Client: The target is an OmpH family outer membrane protein from an Acidobacteriota bacterium.

Target sequence: MLGYLKGKQSMKVSCVVAMSVFALGVGTGQVWAAGQVAQVSLPEGAVVAWVNVPEIAAVSASGQELAGQVQALNEEKISEINAMNTELQASQEKLEQGGTVMSETAAAQLQRDIGRLQIDIQRATEDAQVEVQTLTEELQIDFQDSLMPIIGEIAAEKQLHLVLSVTDSGLVWTLPGLNITADVIARFDAAYAASGSDDQP

Starting minibinder: SYDRLRDLVENASLEQVMQVMFFAMPGGPQAQQQLDQVMQQDPEAGDQLLVQQFRQFLDQFDLTDEEKERLVEAFRRKIRESR

Predicted starting complex, target first:
Amino acid sequence: MLGYLKGKQSMKVSCVVAMSVFALGVGTGQVWAAGQVAQVSLPEGAVVAWVNVPEIAAVSASGQELAGQVQALNEEKISEINAMNTELQASQEKLEQGGTVMSETAAAQLQRDIGRLQIDIQRATEDAQVEVQTLTEELQIDFQDSLMPIIGEIAAEKQLHLVLSVTDSGLVWTLPGLNITADVIARFDAAYAASGSDDQP
Amino acid sequence: SYDRLRDLVENASLEQVMQVMFFAMPGGPQAQQQLDQVMQQDPEAGDQLLVQQFRQFLDQFDLTDEEKERLVEAFRRKIRESR
Repeated sequence: MLGYLKGKQSMKVSCVVAMSVFALGVGTGQVWAAGQVAQVSLPEGAVVAWVNVPEIAAVSASGQELAGQVQALNEEKISEINAMNTELQASQEKLEQGGTVMSETAAAQLQRDIGRLQIDIQRATEDAQVEVQTLTEELQIDFQDSLMPIIGEIAAEKQLHLVLSVTDSGLVWTLPGLNITADVIARFDAAYAASGSDDQP
Repeated sequence: SYDRLRDLVENASLEQVMQVMFFAMPGGPQAQQQLDQVMQQDPEAGDQLLVQQFRQFLDQFDLTDEEKERLVEAFRRKIRESR
């Protein structure tokens, strides 16, 4: 494969920081319609539903926009590091071409500059990894915070007492129709369209 | 769900689809690091791993086997077009 990622990813594109524990960060157990449960008389027709949070993150407008913000930062960092590598290459070529015709002082200074630039590239790569990881973690929290009210609204409307995350709950089998993922996505997208991405302070 | 995933795969760039996948999937960060390592060693093996990761991503969704294979083929085509 000679695509964008392959062509640019010899070693330094690996600065793309992993989005670890995303599914764990959007775990279950938050139910807006927490019931008023009498000890011996639970509500008849206690209604449980489930959601696929990874699916919501992948196909919702909000999830795709947040993934796009991570991508944009990653591309910015790759561009910055590539510019530094181009400068390094130019300095290395200058040293090679100037070999016997450069003064010893000029060659020694250029070698020090090359060494400093190599250290700077390593540092910038490490810093980029931290920045991308930090943004990813923040945006996953923001995703959860924006999703939870939507689930709560649907739970209230359907008189649900519990909404489970399918990825985290150990579900083995359910009746058809307990999956509210599509309803959550539709409402989440409607709320996203109404607010617009630049309406937020 | 199949229609939204198809729209993503067909209409977004390869990079956008990959970033959405790694943002949304459990263990996405580790999967991306593994892909980067394999791509450095063997680009053809890297393409195969990327398709495998996409298939694992799809396994979390309520899709028929036919729907999964259609999405995988669309993703393979997108990888080839990115060359």

Consultant: All structures and outcomes here are computed predictions, with no measurements behind them.

Client: In the first trial, binder Pro29 in helix 3 rests against the target's Ala18, Met19 and Ser20. Does Pro29Leu hurt or help binding?

Consultant: It is predicted to help, and this variant becomes the incumbent, the design to beat. Leucine keeps those contacts and adds target Thr136, probably because its nonpolar side chain reaches farther than the proline ring.

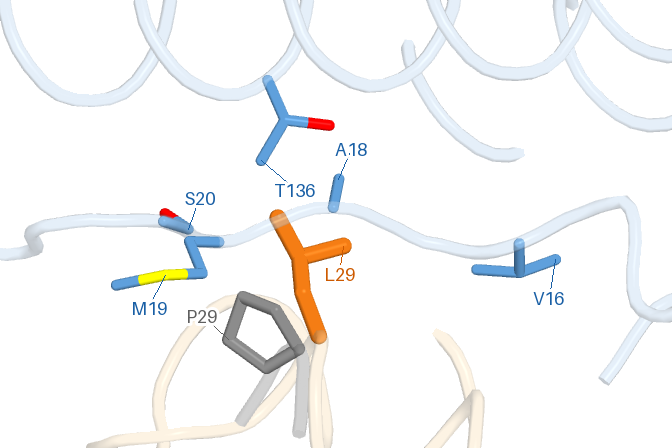
Pro29Leu, with the old side chain gray, the new one orange, and target residues including Ala18, Met19, Ser20 and Thr136 blue. Throughout, dashed lines are the polar contacts of just the one model drawn; some don't hold up in repeat predictions, and the text doesn't count them.

Client: Binder Gln33, also in helix 3, has no lasting contact with the target. What's the likely effect of Gln33Leu?

Consultant: A large predicted loss in binding, so glutamine stays. Leucine finds no partner either, the binder shifts, and its Leu29 leaves target Thr136. This position may prefer a polar residue, but the contacts don't explain so large a loss.

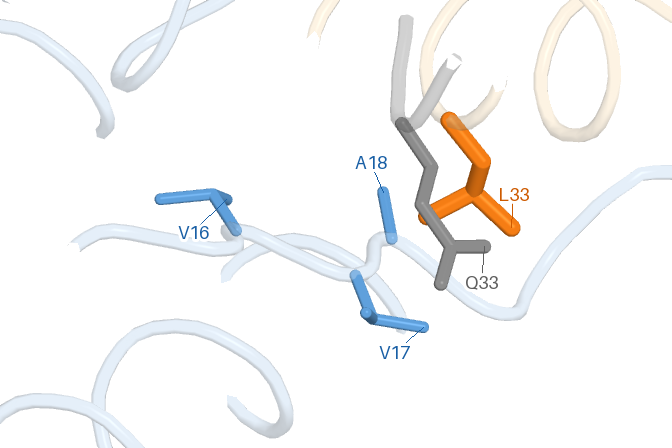
Gln33Leu, with target Val16, Val17 and Ala18.

Client: Binder Glu15 in helix 2 lies against target Leu5. Would Glu15His make binding worse or better?

Consultant: Neither, by prediction, so the incumbent stands. The binder repositions and histidine only grazes target Gln71, suggesting that the Leu5 contact is dispensable.

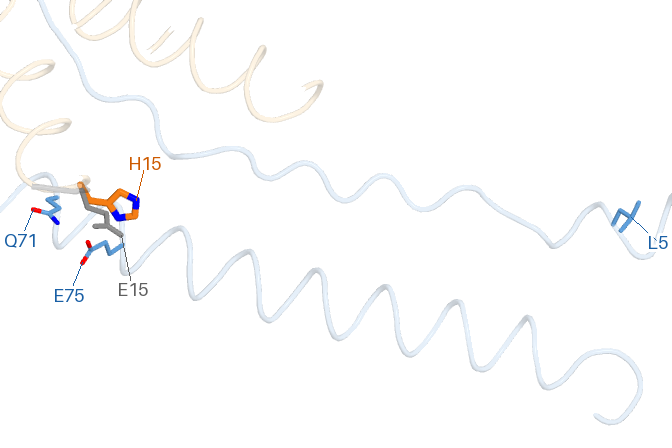
Glu15His, with target Leu5, Gln71 and Glu75.

Client: Binder Leu5 in helix 1 touches target Val59. What happens when the binder carries Leu5Phe?

Consultant: Predicted binding improves, and the replacement is kept. The ring covers target Glu55 as well as Val59, and binder Phe61 gains contact with target Asn52 and Pro54. Binder Ser1 now hydrogen-bonds to Glu55 through its backbone, while binder Arg4 loses its bond to the Val59 backbone. The broader side chain probably fits this target helix more snugly.

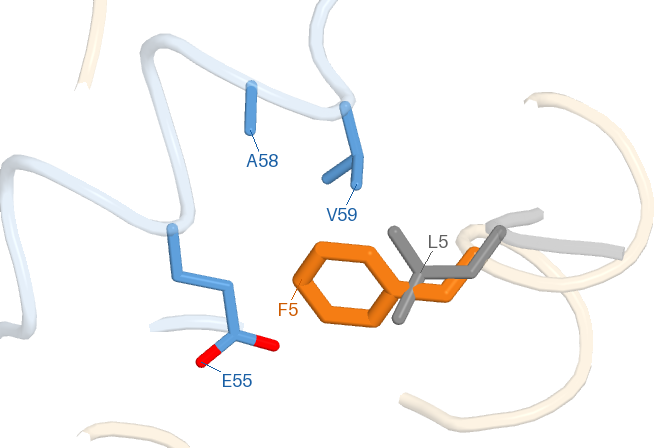
Leu5Phe, with target Glu55, Ala58 and Val59.

Client: Binder Ala24 in helix 2 sits against target Ala57 and Ala58, while Pro26 in the following loop brushes target Ser20 and Pro54. Is Ala24Leu with Pro26Tyr worth synthesizing for tighter binding?

Consultant: No, it is expected to bind far worse, and neither is kept. Leucine meets the same alanines, tyrosine skims target Val16 and Gln133, and the binder moves, losing contacts with target Tyr4 and Leu5. Leucine may be too bulky for this close approach, though the trial cannot separate the replacements.

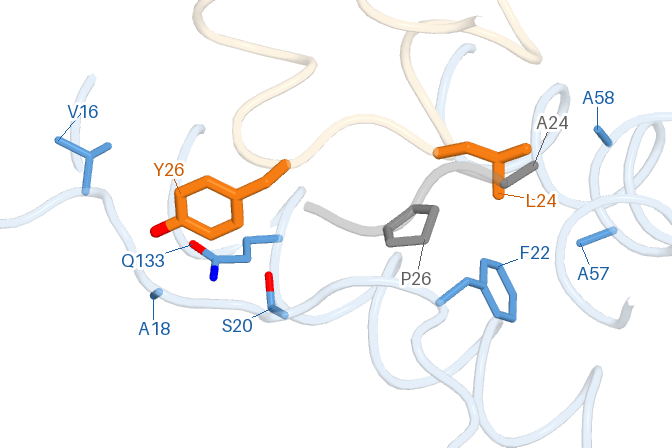
Ala24Leu and Pro26Tyr, with target residues including Val16, Ser20, Ala57, Ala58 and Gln133.

Client: Binder Phe22 in helix 2 contacts target Met1. Is complex formation favored or disfavored by Phe22Leu?

Consultant: Disfavored in the predictions, so phenylalanine remains. Leucine retains Met1 and adds target Met19, which binder Leu29 also touches. Those contacts don't account for the decline; perhaps the ring supports the binder's own packing.

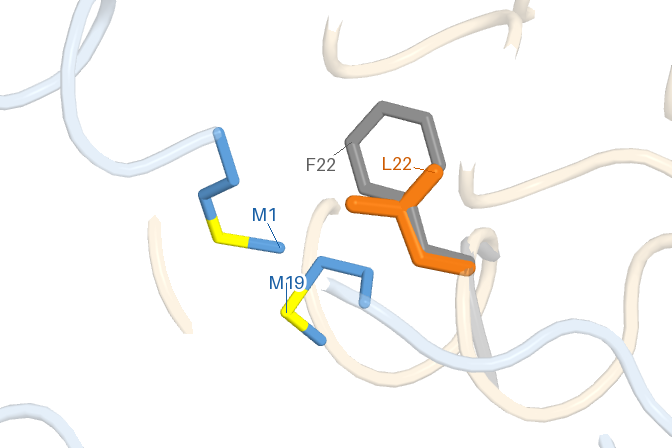
Phe22Leu, with target Met1 and Met19.

Client: Binder Leu8 in helix 1 only just reaches target Ala58 and Gln64. Does Leu8Tyr hurt or help?

Consultant: It hurts predicted binding and is dropped. Tyrosine settles against Gln64, but the binder shifts: its Arg4 leaves target Val59 and Ile185, and its Glu15 nears the like-charged target Glu75. Accommodating the ring seems to cost more than it brings.

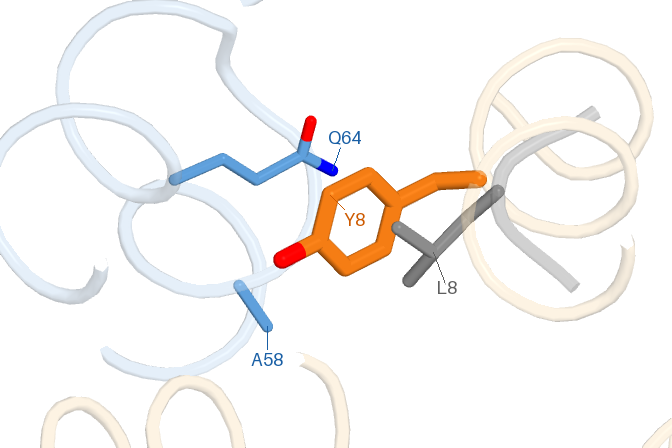
Leu8Tyr, with target Ala58 and Gln64.

Client: Binder Phe23 in helix 2 nestles among target Leu66, Ala67, Leu139 and Gln140, and its backbone hydrogen-bonds to Gln140. What's the likely effect of Phe23Ser?

Consultant: A large loss in predicted binding, so the incumbent stands. The binder can no longer be placed reliably on the target. Small, polar serine presumably cannot fill the mostly hydrophobic site that holds the ring.

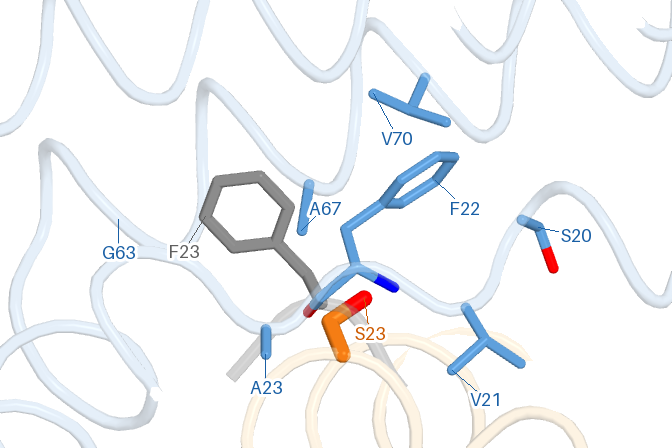
Phe23Ser, with target residues including Phe22, Gly63, Ala67 and Val70.

Client: Binder Ala24 faces target Ala57 and Ala58, and binder Phe61, in a loop, touches target Asn52, Pro54 and Glu55. What happens with Ala24Leu plus Phe61Tyr?

Consultant: Modelled binding deteriorates sharply, and both are discarded. No trustworthy arrangement emerges from which to read contacts. Both pairs containing Ala24Leu fare badly, which points to crowding at the alanines, but neither isolates it, and tyrosine's hydroxyl could contribute.

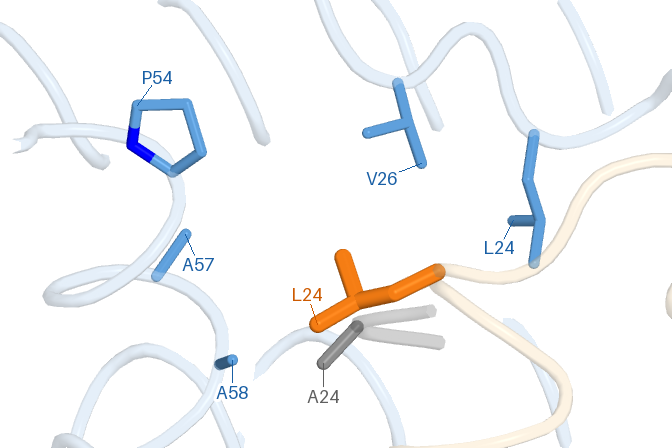
Ala24Leu, with target residues including Pro54, Ala57 and Ala58.

Client: In binder helix 2, Gln16 grazes target Gln71, while Gln19 lies against target Ala67, Val70 and Gln71 and hydrogen-bonds to Asn74. Is Gln16His with Gln19Ser worth making for tighter binding?

Consultant: Yes, it is predicted to bind better, and both join the incumbent. Histidine leans on target Gln64 and hydrogen-bonds to Gln71, serine retains only Gln71, and binder Phe5 gains target Ala58. The smaller serine may let histidine settle against the target helix, but neither can be credited alone.

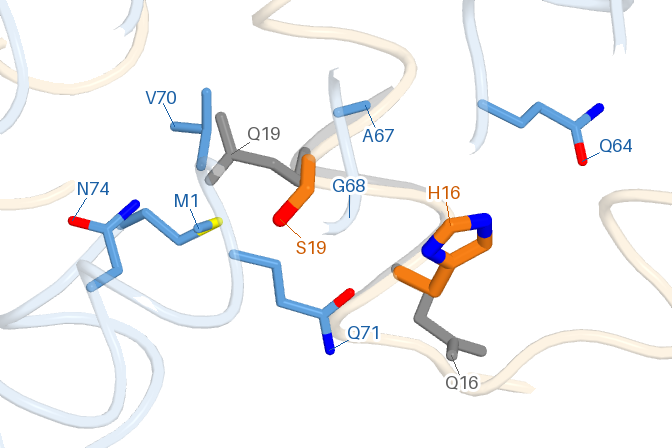
Gln16His and Gln19Ser, with target residues including Gln64, Ala67, Val70, Gln71 and Asn74.

Client: Binder Gln30 in helix 3 has no consistent target partner. Does Gln30Glu favor or disfavor complex formation?

Consultant: Neither, as computed, so it isn't adopted. Glutamate also lacks a partner, which probably explains why its charge matters little despite small contact changes elsewhere.

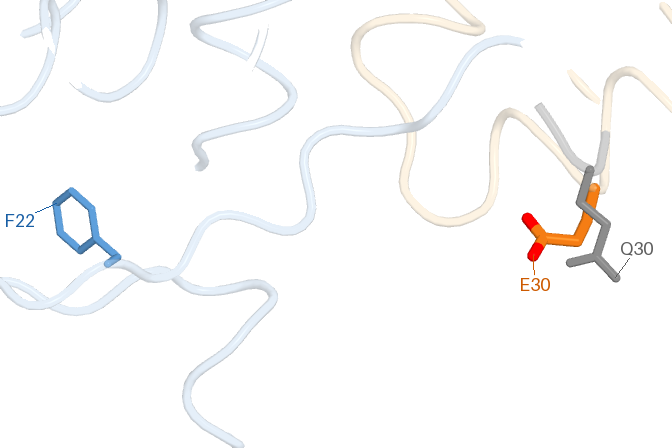
Gln30Glu, with target Phe22.

Client: Binder Leu50 in helix 4 presses against target Tyr4. Does Leu50Phe hurt or help?

Consultant: It is predicted to hurt, so leucine stays. Phenylalanine makes no lasting target contact and the binder shifts. The rigid ring probably fits poorly in the space beside Tyr4.

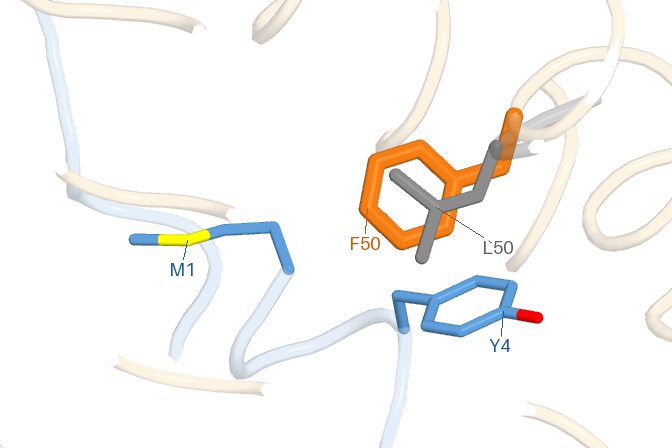
Leu50Phe, with target Met1 and Tyr4.

Client: Binder Gln32 in helix 3 brushes target Asn74, and binder Gly46 in helix 4 lightly touches target Tyr4. What's the likely effect of Gln32Leu with Gly46Trp?

Consultant: A loss in expected binding, so neither is kept. Leucine meets target Cys15 and tryptophan meets target Met11, but the binder moves and its Phe5 loses target Ala58. Added bulk near Tyr4 may displace it, though either replacement could be responsible.

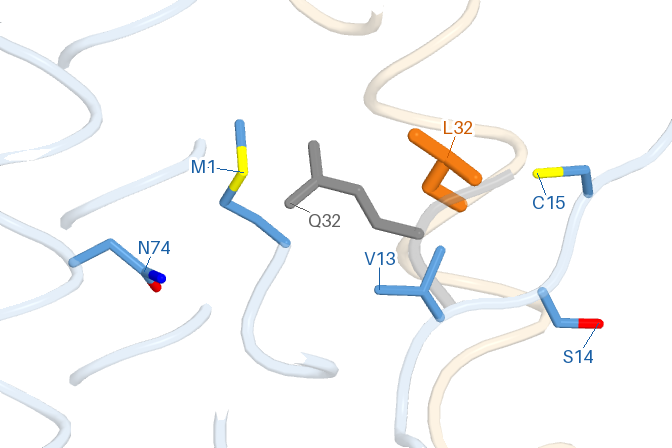
Gln32Leu, with target residues including Ser14, Cys15 and Asn74.

Client: In the incumbent, Glu15 touches target Leu5 and forms a salt bridge with target Lys8. Would Glu15Asp make binding worse or better?

Consultant: Predicted binding is about the same, and glutamate stays. The binder shifts, and the shorter aspartate loses both contacts and approaches negatively charged target Glu75. Together with the histidine trial, this suggests that position 15 contributes little.

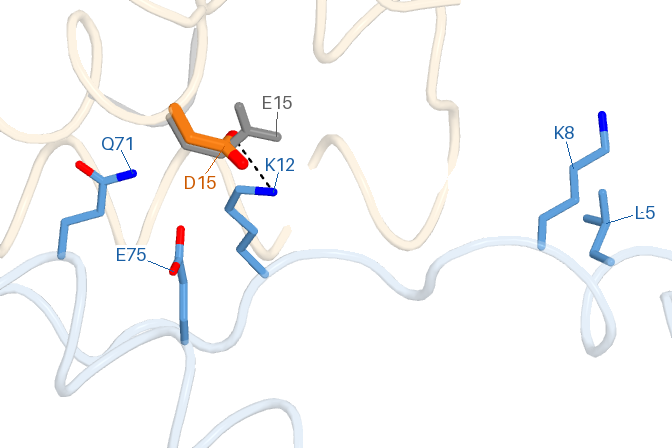
Glu15Asp, with target residues including Leu5, Lys8 and Glu75.

Client: Binder Gln32 still has its glancing contact with target Asn74. What happens with Gln32Met?

Consultant: Computed binding stays level, so the incumbent remains. Methionine finds no steady partner, and the old contact was apparently too light to matter. That tolerance casts suspicion on Gly46Trp in the earlier pair, although methionine is an imperfect stand-in for leucine.

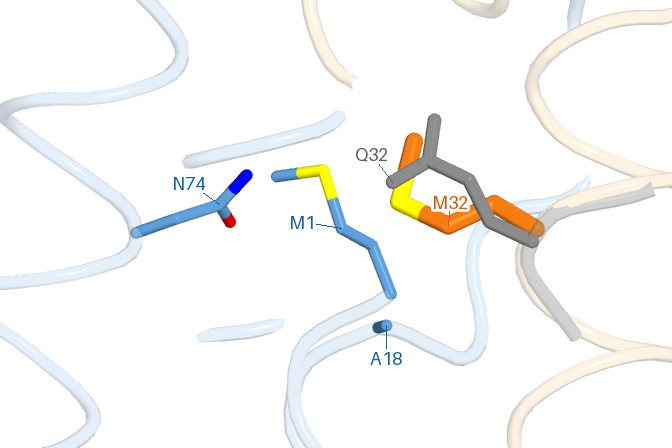
Gln32Met, with target Met1, Ala18 and Asn74.

Client: Which design ranks best overall?

Consultant: The one carrying Leu5Phe, Gln16His, Gln19Ser and Pro29Leu. Its predicted binding is far better than the starting design's, and its interface is modelled with confidence.

Final sequence: SYDRFRDLVENASLEHVMSVMFFAMPGGLQAQQQLDQVMQQDPEAGDQLLVQQFRQFLDQFDLTDEEKERLVEAFRRKIRESR

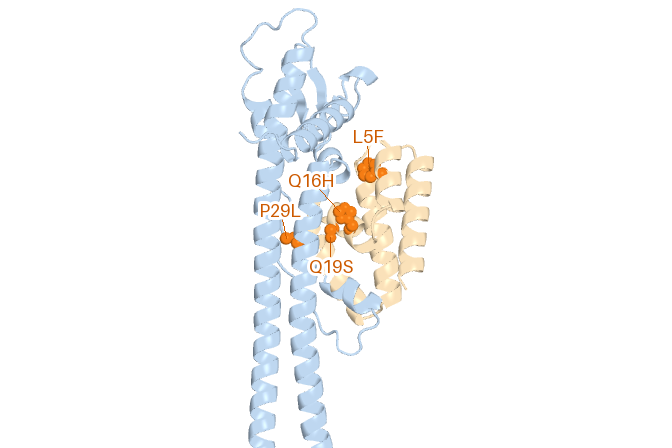
The final complex, with the target pale blue, the binder pale orange and side chains that differ from the start as orange spheres.

Client: What does this target want from a binder?

Consultant: The predictions favor a large hydrophobic anchor at binder position 23, with phenylalanine against target Leu66, Ala67, Leu139 and Gln140. They also favor an aromatic ring at 5 over target Glu55, Ala58 and Val59, leucine at 29, which ends up beside target Gln133, and histidine at 16 paired with serine at 19 around target Gln71. Binder Phe22 is best retained, as is Leu50, which joins binder Met18, Leu35, Met39 and Asp47 around target Tyr4.

Position 24 probably needs to stay small opposite the target's alanines, and 46 may too, though both inferences rest on paired replacements. The predictions argue against serine at 23, tyrosine at 8, phenylalanine at 50 and leucine at 22 or 33. Positions 15, 30 and 32 tolerate the single replacements tried, without gain. Extra bulk seems useful only where it adds contact without pushing the binder out of place.